Researcher: The target is thiamine pyrimidine synthase from Actinomycetes. Its surface mixes hydrophobic side chains with amides, charges and loop backbone, so how does an 82-residue helical minibinder cover the greasy parts while satisfying the polar ones?

The target sequence is: MHTSLAAPPKGRLVRRALPGLALTLTAALALSACGGSDSNEDANGLTKVNVRTDVYFTGSVLPLVAGVEQGIFEKHGLNVTLNAGKGSATTLQTVANGSDDIGYADAGALVQAVGKKMPLKMVAGMVQSSPLAVFVRKDSGITSAKDLAGKTAGYTAGSAAETLFPAFAKISGLDPESVKLNKVDIPTRDSLFVQGKTDFSFGLLNVTEPNMTLNCCELTALGYGDAGLDVLSSGIVTSDKYLDGNAETVRKFLAATAEAVEAANTDPDAAVESFFKVATTSTLSKEVVKEQWLATAKLATSARTADEPFGCTSTADWESTIKLMEDYAGVEAGAVTPAGAASNAFLSQCSDALGEE

The starting binder is: GLSDEEINQAIIQSLIDQIWGLEAIAYRLNELAAELDIERKNNGDGDKVKEIEEDMETVKAMLLAIKAALQYLRAQLKRRRQ

Co-folded model of the target and the binder:
Amino acid sequence: MHTSLAAPPKGRLVRRALPGLALTLTAALALSACGGSDSNEDANGLTKVNVRTDVYFTGSVLPLVAGVEQGIFEKHGLNVTLNAGKGSATTLQTVANGSDDIGYADAGALVQAVGKKMPLKMVAGMVQSSPLAVFVRKDSGITSAKDLAGKTAGYTAGSAAETLFPAFAKISGLDPESVKLNKVDIPTRDSLFVQGKTDFSFGLLNVTEPNMTLNCCELTALGYGDAGLDVLSSGIVTSDKYLDGNAETVRKFLAATAEAVEAANTDPDAAVESFFKVATTSTLSKEVVKEQWLATAKLATSARTADEPFGCTSTADWESTIKLMEDYAGVEAGAVTPAGAASNAFLSQCSDALGEE
Amino acid sequence: GLSDEEINQAIIQSLIDQIWGLEAIAYRLNELAAELDIERKNNGDGDKVKEIEEDMETVKAMLLAIKAALQYLRAQLKRRRQ
């Protein structure tokens, strides 16, 4: 009986020479780690910034996506890594916990997060007129919200158009309980509608409508903004902690974003070409992405901010958005203020200080 | 027998179904890519990351299959309109 089965492998001569080399490399790495205060910079001295969009890349974020490829953020000293999100709420969570530095997220979702004491602020409003809508087929005979009574739609819980539908219905003279809603996910909601299995669909004027128009059918849009709902949409969000330590980086990011918006507005075809160099797995057509940006650009300001510099938001628009989230989305009254949800201080020359001192 | 118009409408409906099937798969692939990035940042490379990566490969294969079906259907409609 032999217990000597544990003879080690014969890699000893070659592998044993590596321990001394490994110790040298370990000491060098430890010194680099100790002296490596530039962990926030890349090899070229650019500040690394992790940015997360609200969802997969669409034409709504054309300036961010194209601006990365066009070197616009590099021009401002930034190395931006841009990743898609899986919904505004999740993006806000990754920004609040520091996994991402900056997010692109919906203002309504932000009001909900701030109402739950998440330390976040919108530092630029990129979509300030509401993109929320109900869509019907143009040949359906439905021309107003009142015509939706008794009609069917897919319903995605937690999505902004669905959350605010009761407000839209009431202002439009429709009983919100008169429609027939089936709970589904977003792709199923959209698929049922384009197959003619539902009478109407929730969605966005700037994302949903161009895609459906180019890939299905002519639509009539019943816009929440056209009905009189003043609600802010998407913008640039970061944490209070990131702002405290990185205010100059945020200013550079917003200046670069403003330049990227101008570039996309000046030459949308070039921006679309750049988009597909970054969004290599995108299934959207160039035409869809272009029309999504053109529609988004029309919603960049509200009536109150039409003459303001890039990204500036107004107290009145924040108050209207907060009130809607209190009334329809479970936000406790008084839990959120415009200054608690947003800051214009990192932008150039906004006229509204949002109640900041 | 279906008429030429009825055949063309069936092809058009099949195109719409495949386009929106592609949209659903692209949506799922994006969700998995976001989950992968978030999981790596929070927990590093582990069994959950491997599960997400395997799911992504399956979804990518479905994406390729639908793209091929779209190519076929578009070619069929183009030939019938000549």
């Amino acid at each position: 009986m032999h217990t000597s089965l544990a003879a080690p492998p014969k890699g000893r001569l070659v592998r044993r020479a590596l321990p001394g080399l490994a110790l040298t490399l370990t000491a060098a790495l430890a010194l680099s780690a100790c002296g490596g205060s530039d962990s926030n910079e890349d090899a070229n001295g650019l500040t690394k910034v992790n940015v997360r969009t609200d969802v997969y890349f669409t034409g709504s974020v054309l300036p961010l996506v194209a601006g990365v490829e066009q070197g616009i953020f590099e021009k401002h000293g930034l190395n931006v890594t841009l990743n898609a999100g899986k919904g505004s709420a999740t993006t806000l969570q990754t920004v609040a916990n520091g996994s991402d530095d900056i997010g692109y997220a919906d203002a309504g979702a932000l009001v909900q997060a701030v109402g739950k004491k998440m330390p976040l602020k919108m530092v630029a409003g990129m979509v300030q007129s509401s993109p929320l809508a109900v869509f019907v087929r143009k040949d359906s005979g439905i021309t107003s919200a009142k015509d939706l009574a008794g009609k069917t739609a897919g319903y995605t819980a937690g999505s902004a158009a669905e959350t605010l539908f009761p407000a839209f219905a009431k202002i439009s003279g429709l009983d919100p309980e008169s429609v027939k809603l089936n709970k589904v996910d977003i792709p199923t909601r959209d698929s049922l509608f384009v197959q003619g299995k539902t009478d109407f669909s929730f969605g966005l004027l700037n994302v949903t409508e161009p895609n459906m128009t180019l890939n299905c059918c002519e639509l009539t849009a019943l816009g929440y903004g056209d009905a009189g709902l003043d609600v802010l949409s998407s913008g640039i969000v970061t944490s209070d902690k990131y702002l405290d330590g990185n205010a100059e980086t945020v200013r550079k990011f917003l200046a670069a974003t403003a330049e990227a918006v101008e570039a996309a507005n000046t030459d949308p075809d070039a921006a679309v070409e750049s988009f597909f160099k970054v969004a290599t797995t995108s299934t959207l057509s160039k035409e869809v992405v272009k029309e999504q940006w053109l529609a988004t650009a029309k919603l960049a300001t509200s009536a109150r901010t039409a003459d303001e510099p890039f990204g500036c938001t107004s107290t009145a628009d924040w108050e209207s958005t907060i009130k809607l989230m209190e009334d329809y989305a479970g936000v406790e009254a008084g839990a959120v203020t415009p200054a608690g949800a947003a800051s214009n201080a990192f932008l150039s020359q906004c006229s509204d200080a949002l109640g900041e001192e | 027998g279906l008429s030429d118009e009825e055949i063309n409408q069936a092809i058009i409906q099949s195109l719409i179904d495949q386009i929106w099937g592609l949209e659903a798969i692209a949506y799922r692939l994006n969700e998995l890519a976001a989950e992968l990035d978030i999981e790596r940042k929070n927990n590093g490379d582990g069994d959950k990351v491997k599960e997400i990566e395997e799911d992504m490969e399956t979804v990518k294969a479905m994406l390729l299959a639908i793209k091929a079906a779209l190519q076929y259907l578009r070619a069929q409609l183009k030939r019938r309109r000549q």

Modeller: Its first helix lies along the site, from I16 against target V194 to N42 at target S99. The structures are all computed, and every shift in binding reflects a model's assessment of those predicted interfaces, not a measurement.

Researcher: What does N30D do to the binder?

Modeller: Predicted binding is far weaker, and the change is dropped. N30, in the first helix, rests against target Y56 and hydrogen-bonds to the backbone of target G85. Aspartate keeps the shape but adds a charge and cannot donate a hydrogen bond, which may be the trouble. The variant has no reliable pose to check.

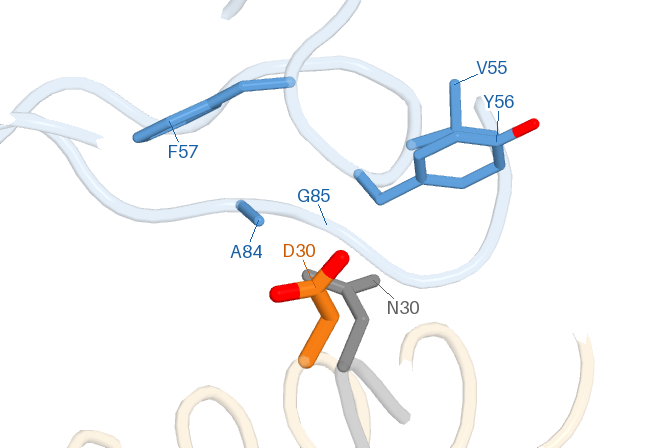
N30D near target Y56 and G85, with the old side chain gray, the new one orange and target residues blue. Only one of the repeated predictions is pictured each time, with dashes for its possible hydrogen bonds; the description keeps to bonds found in a majority of the models.

Researcher: And D37N, further along that helix?

Modeller: It is predicted to be severely damaging, so D37 stays. The aspartate forms a salt bridge with target R52, which a neutral amide cannot reproduce. The model no longer places the binder with confidence, suggesting that this charge pair helps anchor it.

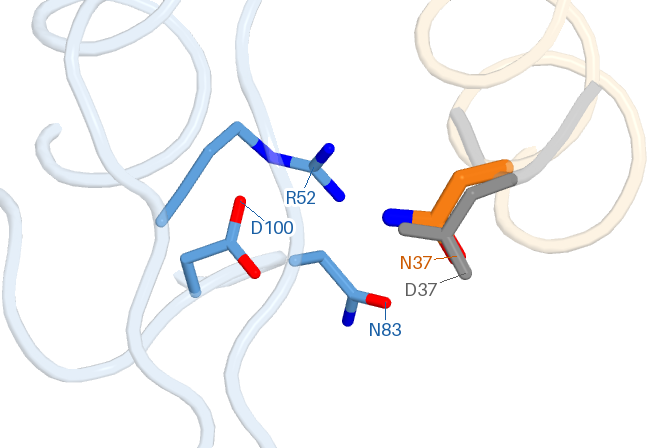
D37N overlaid on the parent's pose, near target R52, N83 and D100.

Researcher: How does E23Q fare?

Modeller: Predicted affinity rises sharply, and this variant becomes the parent sequence. E23, midway along the first helix, only grazes target Y56, N211, T283 and L284, whereas Q23 hydrogen-bonds to N211. An uncharged amide that can both donate and accept probably suits these neutral neighbours better than a carboxylate.

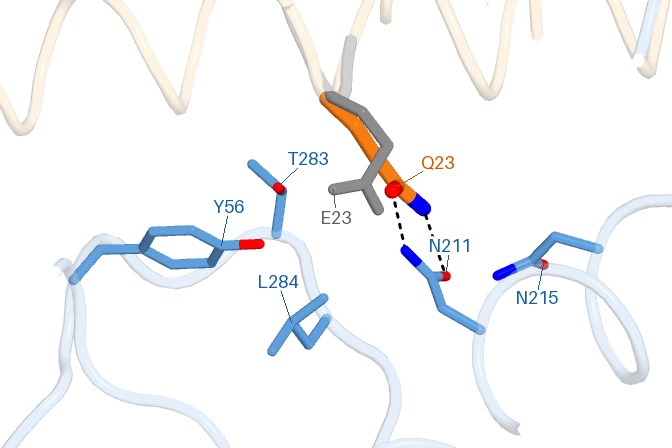
E23Q among target Y56, N211, N215, T283 and L284.

Researcher: What about D17E?

Modeller: It is predicted to be tolerated, with essentially no difference, and the parent sequence stands. Either acid at this first-helix position merely brushes target Q195, so the extra methylene seems to find nothing useful.

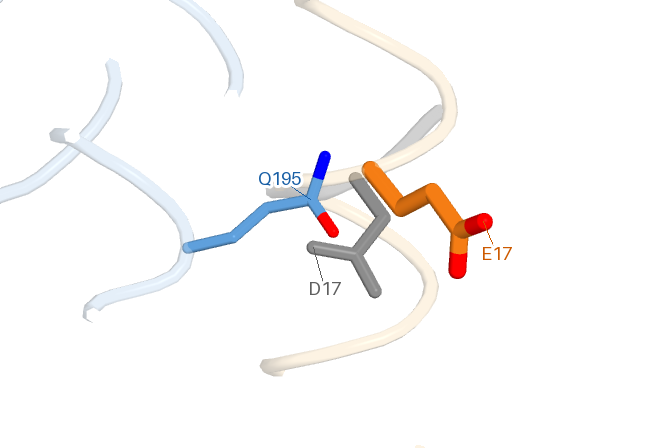
D17E beside target Q195.

Researcher: What happens with N30M?

Modeller: That variant is expected to be a much weaker binder and is set aside. Methionine still lies against target Y56, but the hydrogen bond to the G85 backbone is gone. Taken with aspartate, this suggests a preference for a small, neutral side chain able to donate a hydrogen bond.

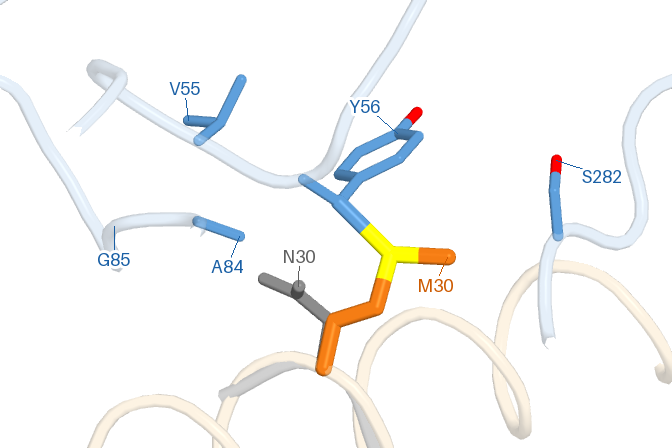
N30M near target Y56, A84 and G85.

Researcher: And I19V/A34T/E35S together?

Modeller: The combination is far inferior by the score and is not kept. In the parent's first helix, I19 leans on target N215, A34 sits against target G85 and K86, and E35 only skims K86. Valine shortens the first side chain, threonine may crowd the loop, and serine removes a charge near the lysine. No dependable pose emerges, and the three effects cannot be separated.

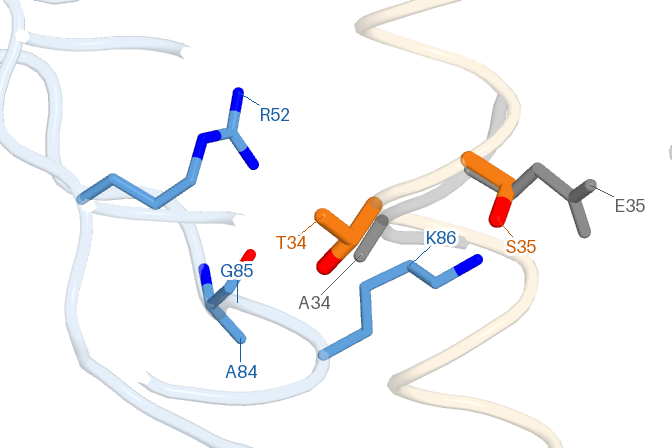
A34T/E35S overlaid on the parent's pose, near target R52, G85 and K86.

Researcher: Where does Q23M leave things?

Modeller: Predicted binding is weaker, so Q23 remains. Methionine reaches target N211 but only presses against it, where glutamine makes a hydrogen bond. Since glutamate also does worse, the position appears to want a neutral polar partner, not just a side chain of that length.

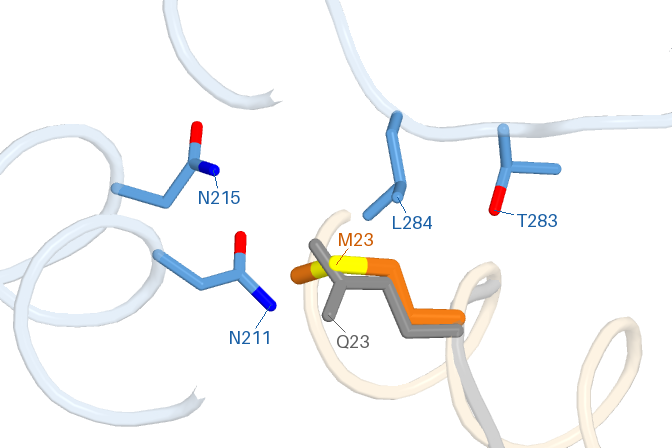
Q23M near target N211, N215 and T283.

Researcher: What comes of W20F/A68P/R81K?

Modeller: This set is predicted to be highly advantageous, and all three changes enter the parent sequence. W20 contacts target D190, V194, N211, M212 and N215, with a hydrogen bond to the N215 backbone. The smaller F20 gives up that bond, D190 and N211, but keeps the other contacts and adds C216, plausibly a good fit for a nonpolar ring. In the second helix, K81 hydrogen-bonds to the target's C216 backbone, where R81 has no lasting contact. Position 68 has none as either alanine or proline, a residue that usually strains helices.

The pose also shifts. Binder Q13 gains a hydrogen bond to the target's V194 backbone, R28 a salt bridge with target D185, and K60 a contact with target T281. Binder L22 leaves target T283, and N30 loses its bond to G85, so that bond is not essential in every pose. No single change can take the credit.

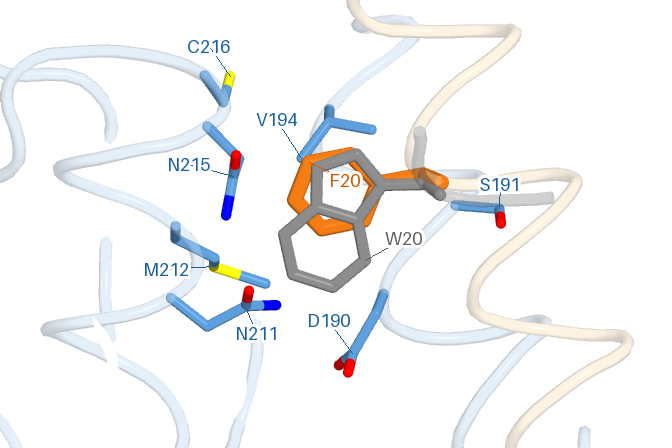
W20F among target D190, V194, N211, M212, N215 and C216.

Researcher: How about D17L/A26Q/R74K?

Modeller: Predicted affinity falls steeply, and the parent sequence is retained. L17 now rests on target Q195, which aspartate hardly reaches, and Q26 touches target T283 just as alanine does. In the second helix, R74 hydrogen-bonds to target N215 and the T283 backbone and lies against S285. K74 holds none of these contacts, perhaps for want of arginine's broad guanidinium group.

The binder moves too, restoring L22 against target T283 but losing the Q13 hydrogen bond and the salt bridges from R28 to target D185 and E35 to target K86. R74K is a plausible cause, though it is not isolated.

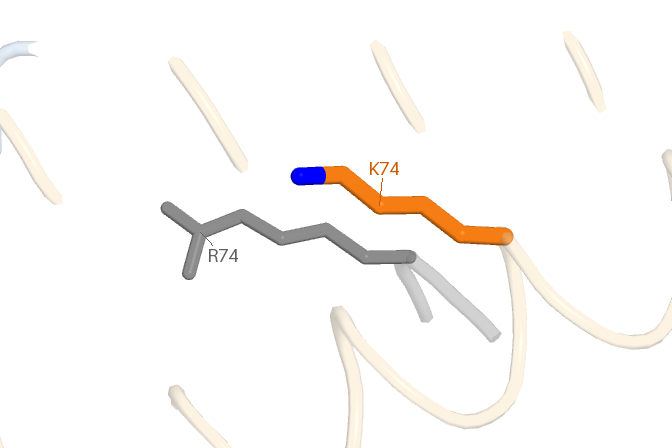
R74K with the old binder overlaid on the new pose, and no target residue close enough to draw.

Researcher: And I19P/A34L/K81S?

Modeller: It is expected to be a far weaker binder and is discarded. Proline may distort the first helix where I19 meets target N215, leucine is bulky for A34's place against target G85 and K86, and serine is probably too short for K81's bond to the target's C216 backbone. With the pose uncertain, any of these could be responsible.

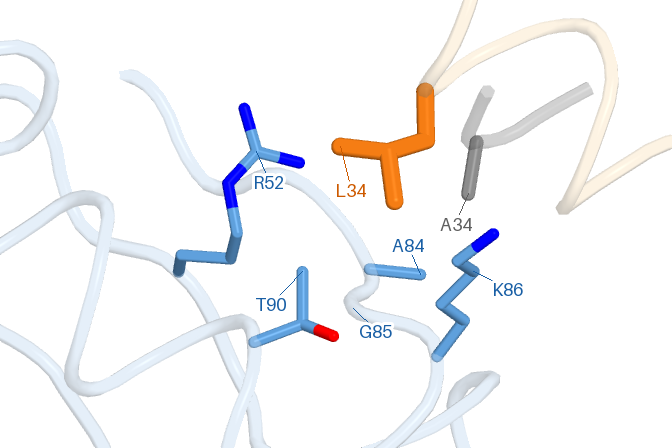
A34L near target G85, K86 and T90.

Researcher: What does L70T do?

Modeller: Predicted binding is much weaker, so leucine stays. L70, in the second helix, sits against target T283. Threonine is shorter, more polar and less suited to a helix, so it could weaken that contact or the binder's own fold. The model finds no convincing placement to distinguish them.

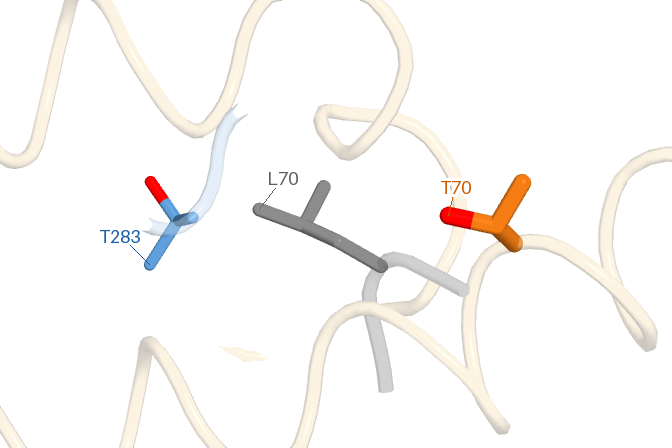
L70T overlaid on the parent's pose, beside target T283.

Researcher: What about D17Y/Q23S/K41H?

Modeller: By the score it is greatly inferior, and it goes no further. Tyrosine adds bulk where D17 grazes target V194 and Q195, and serine probably cannot reach target N211 as Q23 does. K41 lies near the like-charged target R52 but forms a salt bridge with target D100, so a mostly neutral histidine would give up attraction along with repulsion. The pose is unresolved, as is each change's share.

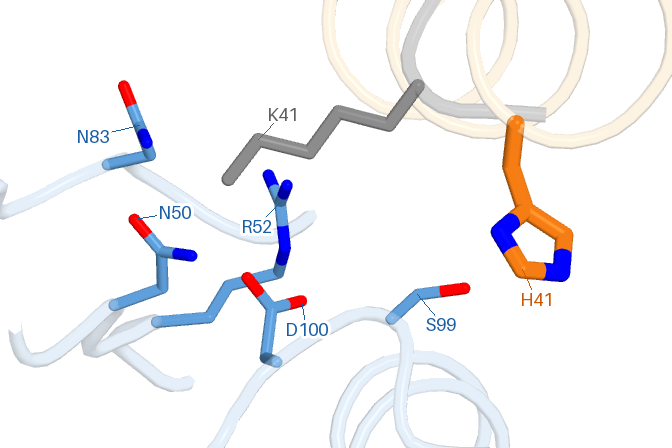
K41H overlaid on the parent's pose, near target R52, S99 and D100.

Researcher: And I19T?

Modeller: It is predicted to be damaging, and I19 is kept. Threonine still touches target N215, while binder K67, on the other helix, loses its hydrogen bond to the target's T280 backbone. Isoleucine's larger nonpolar surface may help seat the helices, but the contacts do not fully explain the result.

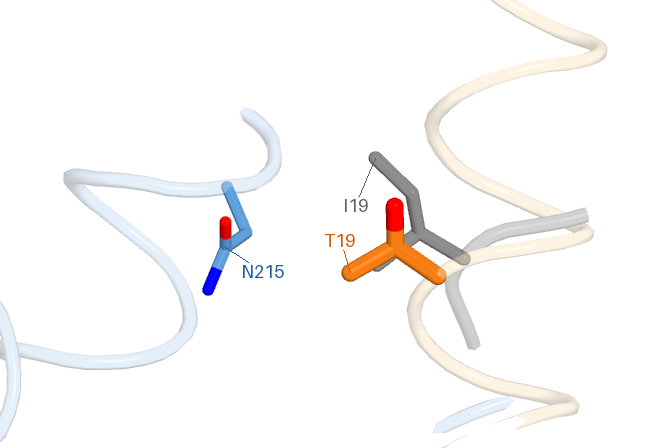
I19T beside target N215.

Researcher: How does Q13H/F20K/L63E turn out?

Modeller: Predicted affinity falls a long way, leaving the parent sequence unchanged. Histidine may not reproduce Q13's bond to the target's V194 backbone. Lysine brings a charge to F20's place among target V194, M212, N215 and C216, and glutamate brings another where L63, in the second helix, meets target T281. Burying charges is probably costly, but there is no trustworthy pose and no way to single out one change.

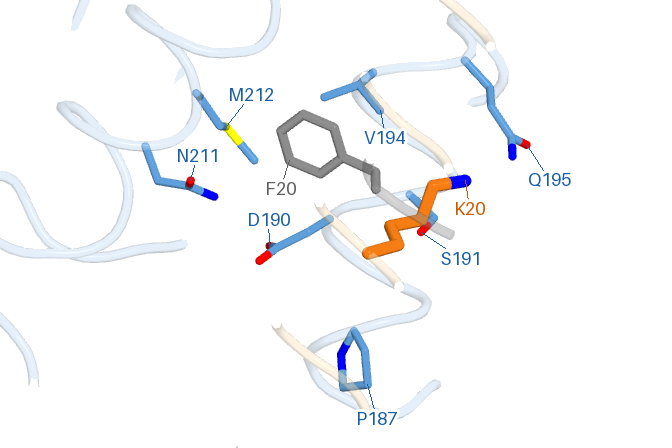
F20K overlaid on the parent's pose, near target D190, V194, N211 and M212.

Researcher: Which design is best overall?

Modeller: The one carrying W20F/E23Q/A68P/R81K, with a confidently modelled interface and far stronger predicted binding than the start.

Its sequence is: GLSDEEINQAIIQSLIDQIFGLQAIAYRLNELAAELDIERKNNGDGDKVKEIEEDMETVKAMLLAIKPALQYLRAQLKRRKQ

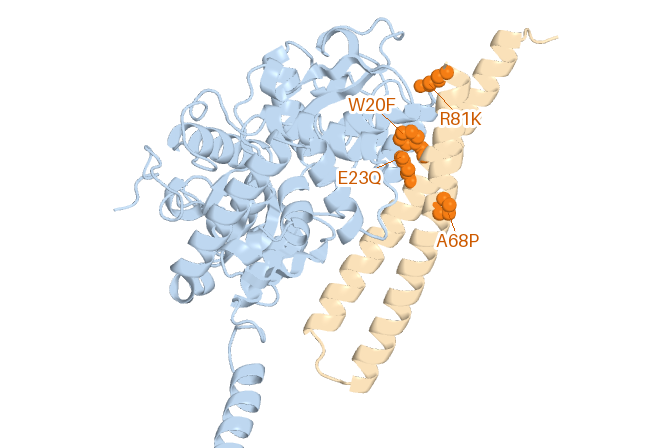
The final complex, with the target pale blue, the binder pale orange and side chains that differ from the start as orange spheres.

Researcher: So what does this target want from a binder?

Modeller: The predictions favor nonpolar binder residues I16, I19 and F20 over target V194, M212, N215 and C216, with Y27 against target Y56, I186 and P187, and L63 and L70 against target T281 and T283. They favor neutral amides at binder positions 23, facing target N211, and 30, beside target Y56, and an acid at 37 opposite target R52. Evidence is less direct for a small residue at 34 and for the long basic side chains K41, R74 and K81, which change only in combinations.

They disfavor acid or methionine at 23 and 30, removing the charge at 37, and threonine at 19 or 70. More tentatively, they argue against charges at 20 and 63, bulk at 34 and proline at 19.